Q: The target is a DUF4388 domain-containing protein from Synechococcales.

Target sequence: MQGTLNEIDLRSILRLIELGQRTGQLFVEVYPHQSCGRVLLDKVGYWFFFFVDGKLVYAADQDCGNLRRLQDYLRHHDIAIPLGEIELESLALNHIPEYACLWQLLSKNILTPAQAHRIVLGMVQEVLFDVLSLRQGNFVFALGSALEPPLTSFAITPY

Starting minibinder: HSRESSIERRVRKLLELIRFFFADDGDSGLSYFVRIKKNNGEIVVTLEVKHGNKRRIYVFRFN

A: Every structure and outcome described here is a model's prediction, plausible but not verified by measurement.

Q: Is L17Y/F22T predicted to weaken or strengthen binding?

A: To weaken it greatly, so the starting design stays. In the binder's first helix, L17 nestles among target M1, I8, L16 and F139, while F22 lies against target L19 and G20. The variant has no reliable pose. Tyrosine may crowd the first site, or small, polar threonine may leave the second poorly covered.

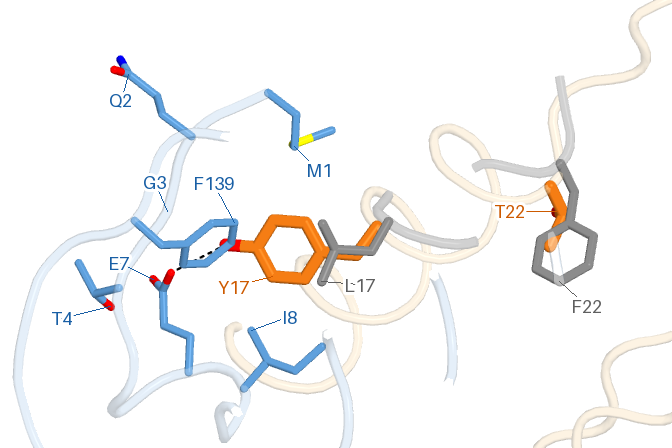
L17Y/F22T, with old side chains in gray, new ones in orange and target residues, including M1, I8 and F139, in blue. Here and below, any dashes link polar atoms that lie close in one sampled model; only those that persist from model to model count as bonds in the text.

Q: Is modelled binding impaired by F22L?

A: Not at all; it's enhanced, and this becomes the best design so far. Leucine keeps the contact with target L19 and gives up G20, while binder I18 now meets target L16. A smaller side chain that is still hydrophobic may let the helix settle more comfortably.

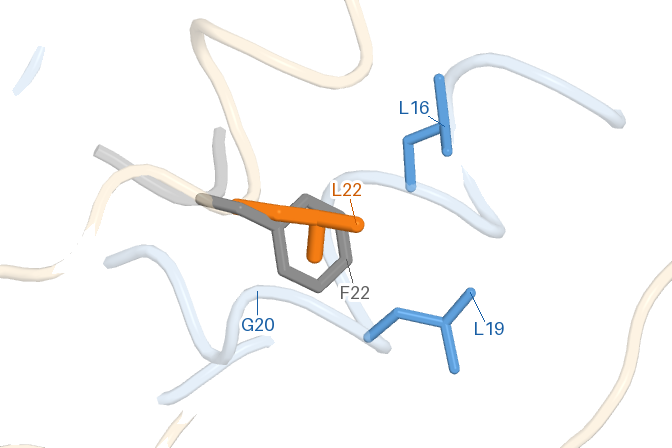
F22L beside target L16, L19 and G20.

Q: Is F20L/D25E/V49R expected to bind worse than the best design so far?

A: Yes, far worse. Binder F20 covers target M1, F141 and L143, and leucine keeps only M1 of that patch. In the loop, E25 loses the salt bridge D25 makes with target R22. On the second strand, R49 gains a hydrogen bond to the backbone of target L19, which evidently can't offset the losses.

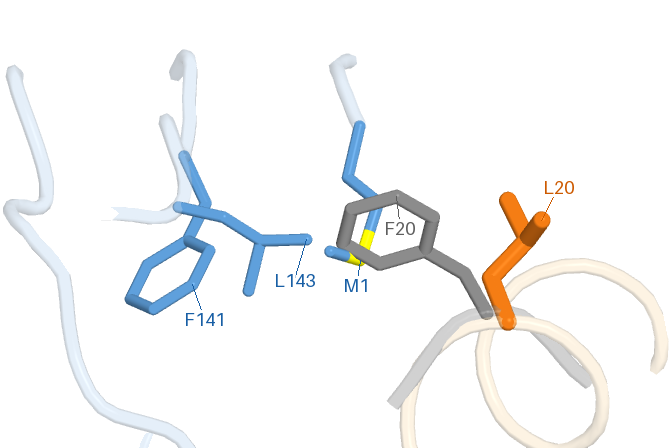
F20L beside target M1, F141 and L143.

Q: Is K13Y/E16V/F20L predicted to strengthen or weaken binding?

A: To weaken it sharply. Y13 trades lysine's hydrogen bond to the backbone of target Q2 for one to T4, and V16 loses touch with target M1. L20 again fails to reach target F141 and L143. That recurring loss makes F20L a suspect, though it isn't tested alone.

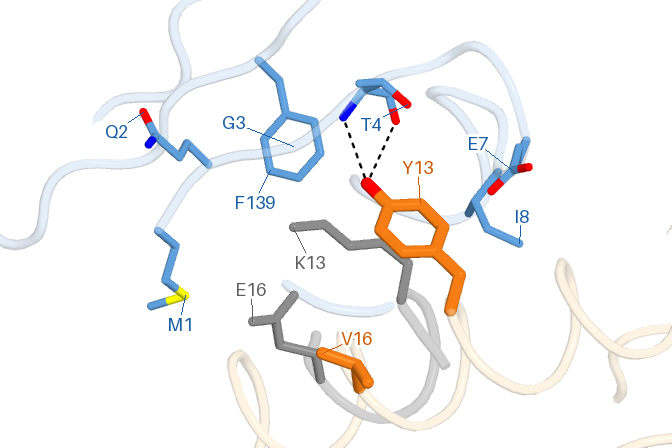
K13Y/E16V near target M1, Q2, T4 and E7.

Q: Does I18K/F20L/F21M make the binder stickier in the model?

A: No, much less sticky, and no dependable pose emerges. Binder I18 rests on target L16, and F21 on target I13, L16, I17 and F141. Putting a charge against this hydrophobic surface while removing both aromatic rings probably undermines the core of the interface.

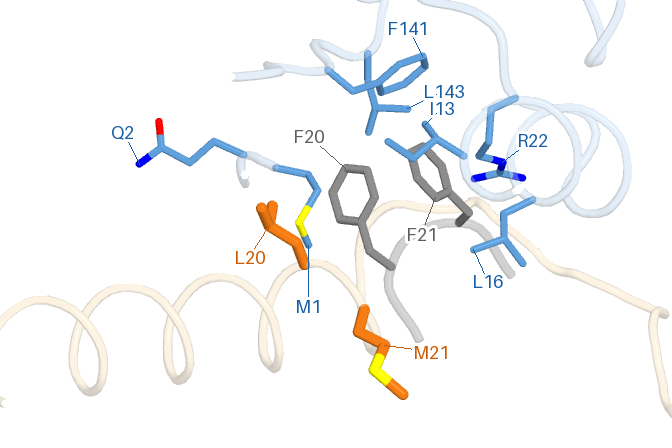
F21M/F20L laid onto the earlier design's pose, near target M1, I13, L16, F141 and L143.

Q: Does predicted binding survive L17A/D25R intact?

A: Yes, and it improves, so both substitutions are carried forward. A17 keeps target M1 but lets go of I8 and F139, and binder F21 now reaches M1 too. R25 gives up the salt bridge, lying against target R22 despite their like charges and hydrogen bonding to the backbone of target G20. Either substitution could account for the gain.

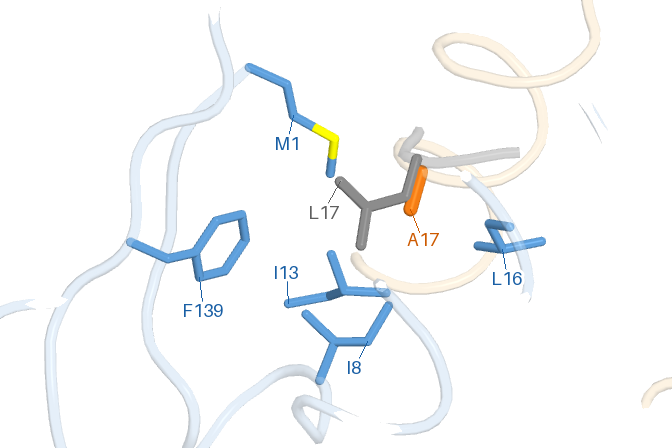
L17A among target M1, I8, L16 and F139.

Q: Does K13F/L14Y/Y58A weaken or strengthen computed binding?

A: It strengthens it, making this the best design so far. F13 loses the hydrogen bond to target Q2 but spreads over M1, G3, E7, I8 and F139, including surface that binder L17 once covered. Where L14 made only glancing contact, Y14 sits against target I8 and hydrogen bonds to S12. On the third strand, A58 largely withdraws from target R15 and L19. Broader coverage by the helix may help, but the credit can't be divided.

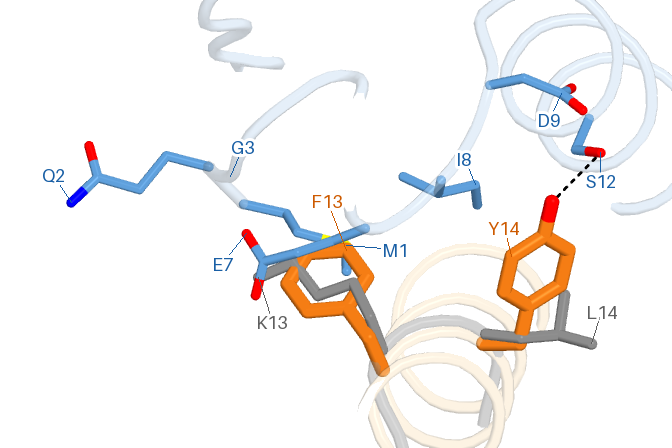
K13F/L14Y near target M1, G3, E7, I8 and S12.

Q: Is predicted binding impaired by A17E?

A: Yes, severely, and the model finds no convincing pose. A17 touches target M1 in a hydrophobic patch, where glutamate would likely bury a charge with no partner.

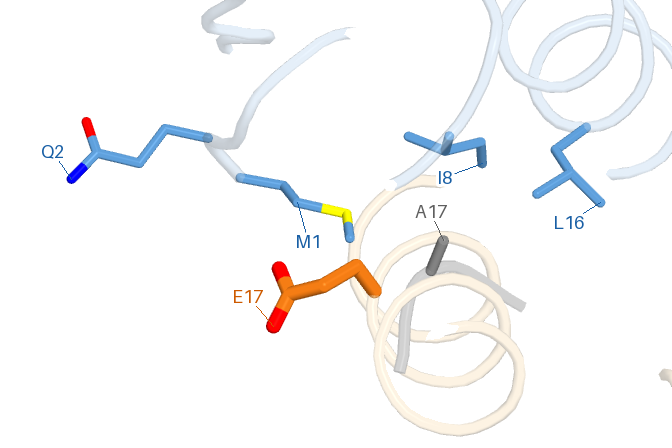
A17E laid onto the earlier design's pose, near target M1, I8 and L16.

Q: Is L30Q expected to bind worse than the best design so far?

A: No, it is about equivalent, and L30 stays. On the first strand, leucine touches target G20, which glutamine only brushes. Binder H51 loses its hydrogen bond to target Q21, and binder R56 swaps a salt bridge with target E18 for a hydrogen bond to the L19 backbone. This edge of the interface seems adaptable.

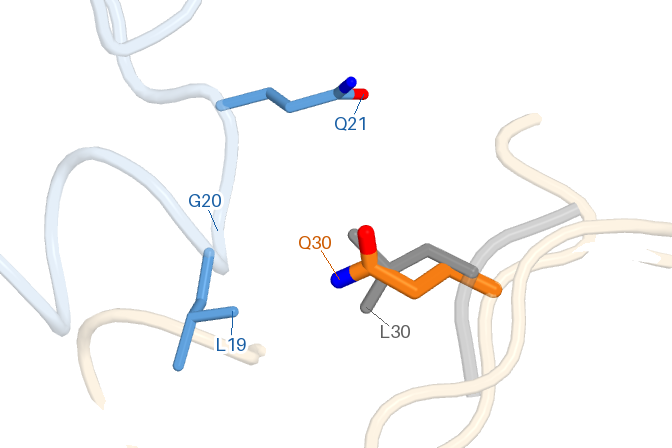
L30Q beside target L19, G20 and Q21.

Q: Is F20M/L30K/L47I predicted to strengthen or weaken binding?

A: To weaken it a great deal. Like leucine, M20 holds target M1 but abandons F141 and L143. K30 trades contact with target G20 for a hydrogen bond to Q21, while binder H51 and R25 each lose a hydrogen bond. I47 remains peripheral, like L47. The missing ring at position 20 is again a plausible cause.

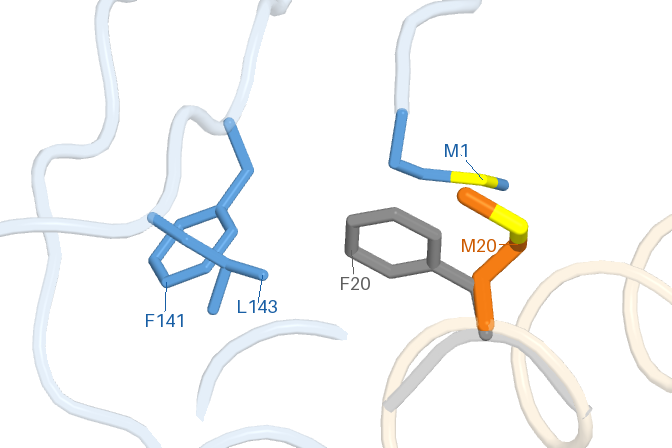
F20M beside target M1, F141 and L143.

Q: Does F13Y/Y14R/I18L make the modelled binder stickier?

A: No, far less sticky. These helix positions cover the target's surface from M1 and F139 across I8 to S12 and L16. The substitutions add a hydroxyl, introduce a charge and move a branch point, but without a trustworthy pose there are no new contacts to show which matters.

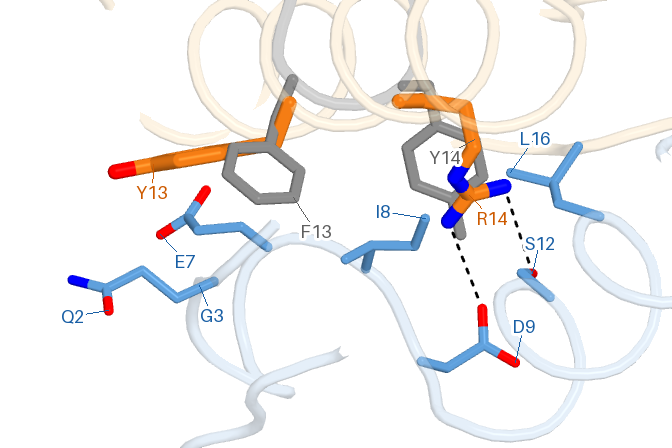
F13Y/Y14R near target G3, E7, I8 and S12.

Q: Does predicted binding survive F13K/R25D intact?

A: Yes, about intact, though the variant isn't adopted. Both positions return to their starting residues. K13 covers less surface but regains the hydrogen bond to target Q2, and binder R10 and E16 recover contacts with target E7 and M1. D25 loses arginine's hydrogen bonds to the target backbone. The exchanges may balance, so neither F13 nor R25 looks indispensable.

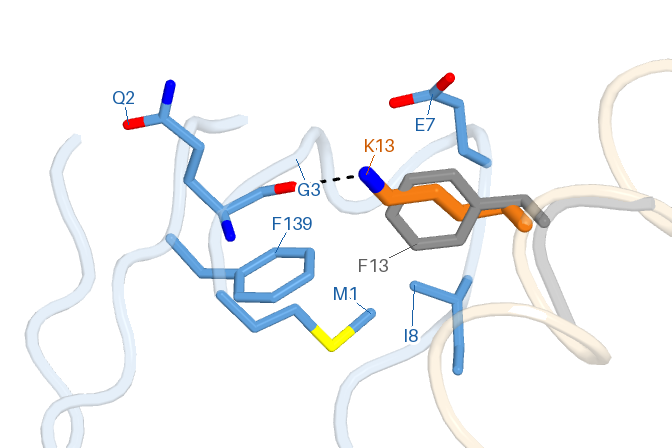
F13K near target M1, Q2, E7, I8 and F139.

Q: Does Y14R/F60Y weaken or strengthen modelled binding?

A: It weakens it. R14 keeps target I8 and the hydrogen bond to S12, even adding a salt bridge with D9. On the third strand, however, Y60 only grazes target S12 and L16, where F60 sits snugly, and binder I57 loses its backbone hydrogen bond to target R15. The added hydroxyl may unsettle that strand, though arginine could also be responsible.

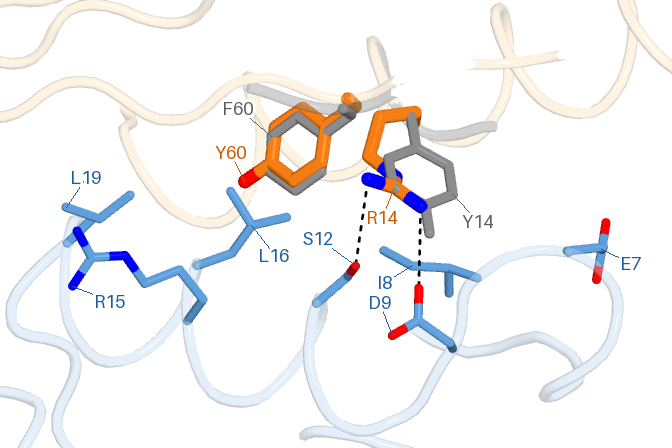
Y14R/F60Y near target I8, D9, S12, R15 and L16.

Q: Is computed binding impaired by E16F/R25A/R56E?

A: Yes, impaired. F16 gains firmer contact with target M1, but binder F20 slips off target L143, and A25 loses arginine's hydrogen bonds. On the third strand, E56 replaces a salt bridge to target E18 with a like-charge encounter. That repulsion may contribute, although it isn't isolated.

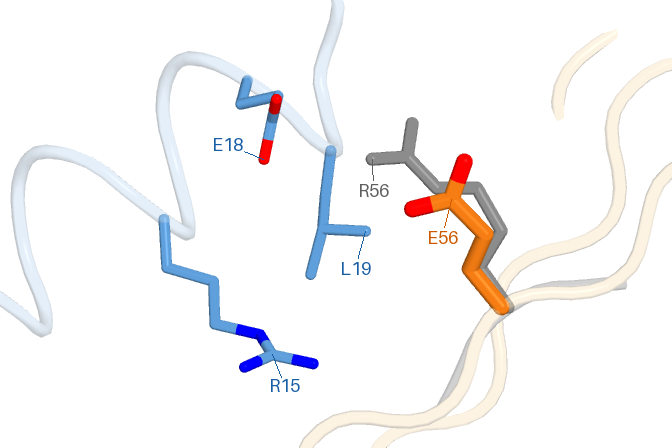
R56E beside target R15, E18 and L19.

Q: Is R10Q/I18L expected to bind worse than the best design so far?

A: Yes, much worse. Q10, like arginine, only skims target N6 and E7, and L18 still meets target L16. The losses lie elsewhere: binder A17 leaves target M1, binder F60 leaves target L16, and binder I57 loses its hydrogen bond to target R15.

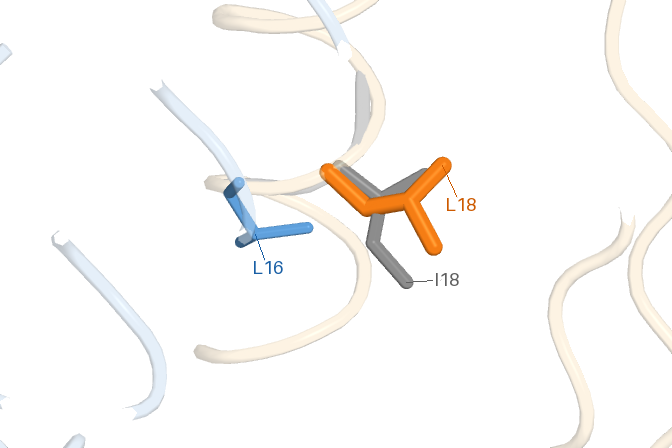
I18L beside target L16.

Q: Is I18L alone predicted to strengthen or weaken binding?

A: To weaken it greatly, so it could by itself explain the previous result. The contact with target L16 persists, yet binder Y14 loses target S12 and binder A17 loses target M1. Those changes don't fully explain so large a drop. Isoleucine branches closer to the backbone than leucine, and that shape may be what seats the helix.

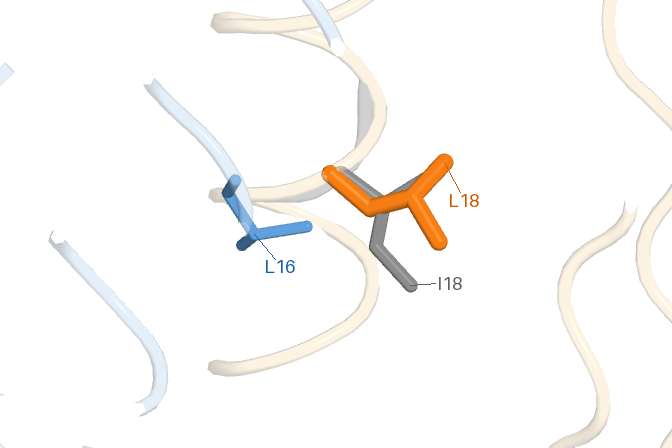
I18L alone, against target L16.

Q: Does L47V make the binder stickier in the model?

A: No, about equally sticky, and L47 stays. From the second strand, leucine only just reaches target L16 and L19, and the shorter valine makes no consistent contact. There is apparently little to lose.

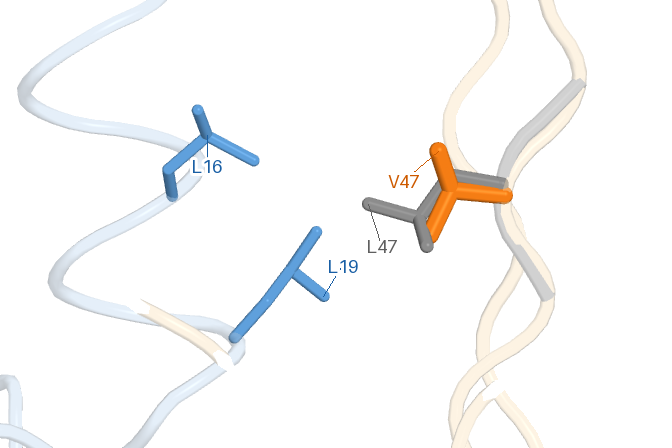
L47V near target L16 and L19.

Q: Does predicted binding survive Y14N intact?

A: Yes, essentially unchanged, and Y14 is kept. Asparagine loses target S12 but still touches I8 and hydrogen bonds to the backbone of target E7. One polar contact seems to stand in for another, so the ring is not required.

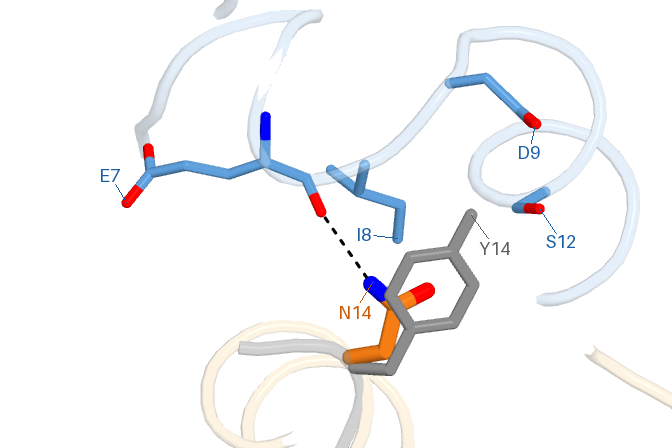
Y14N near target E7, I8 and S12.

Q: Does E16D/R25Q weaken or strengthen modelled binding?

A: Neither; it's steady, and the variant isn't adopted. D16 is as marginal to target M1 as glutamate is. Q25 loses the hydrogen bonds to the backbone of target G20 and Q21, but also removes a positive charge from beside target R22, which may compensate.

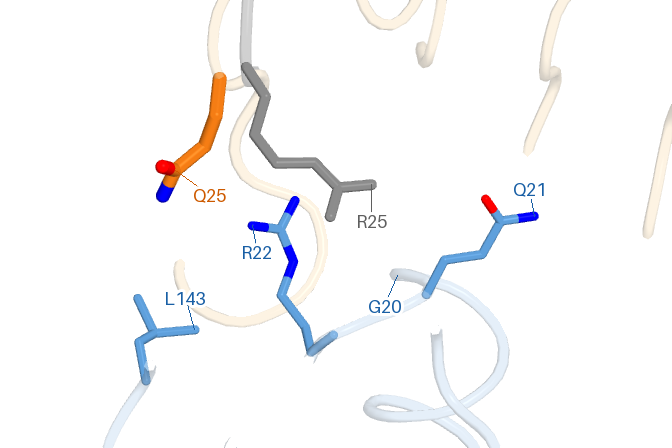
R25Q near target G20, Q21 and R22.

Q: Which design is best overall?

A: The one carrying K13F/L14Y/L17A/F22L/D25R/Y58A. It has a confidently modelled interface and is predicted to bind far better than the start.

Final sequence: HSRESSIERRVRFYLEAIRFFLADRGDSGLSYFVRIKKNNGEIVVTLEVKHGNKRRIAVFRFN

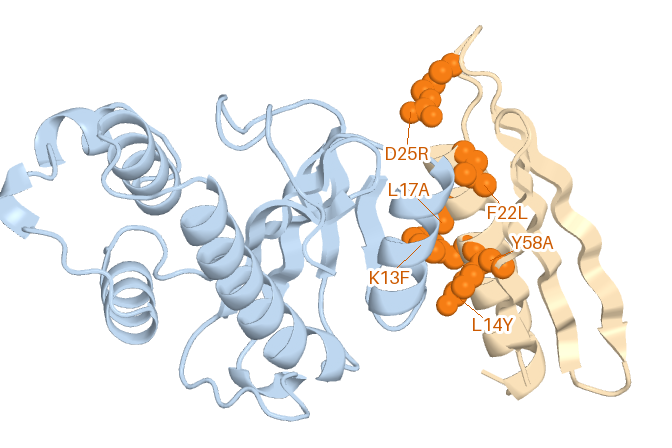
The final complex, with the target pale blue, the binder pale orange and side chains that differ from the start as orange spheres.

Q: What does this target want from a binder?

A: The predictions favor a helix presenting well-fitted hydrophobic side chains. Binder position 18 wants isoleucine against target L16, and position 22 does better with leucine than phenylalanine against target L19. Phenylalanine is favored at 20, spanning target M1, F141 and L143, and probably at 21 and 60 near target L16, though these were only changed alongside other positions. Position 17 suits a nonpolar residue, and alanine is enough.

The margins allow more choice. Binder position 13 accommodates phenylalanine or lysine, 14 tyrosine or asparagine, and 25, 30 and 47 tolerate some variation.

The clearest things to avoid are glutamate at binder position 17 and leucine at 18. Less certainly, the predictions disfavor removing the ring at 20 or placing an acidic residue at 56, beside target E18. A new hydrogen bond or salt bridge does not rescue the variants that lose their hydrophobic fit.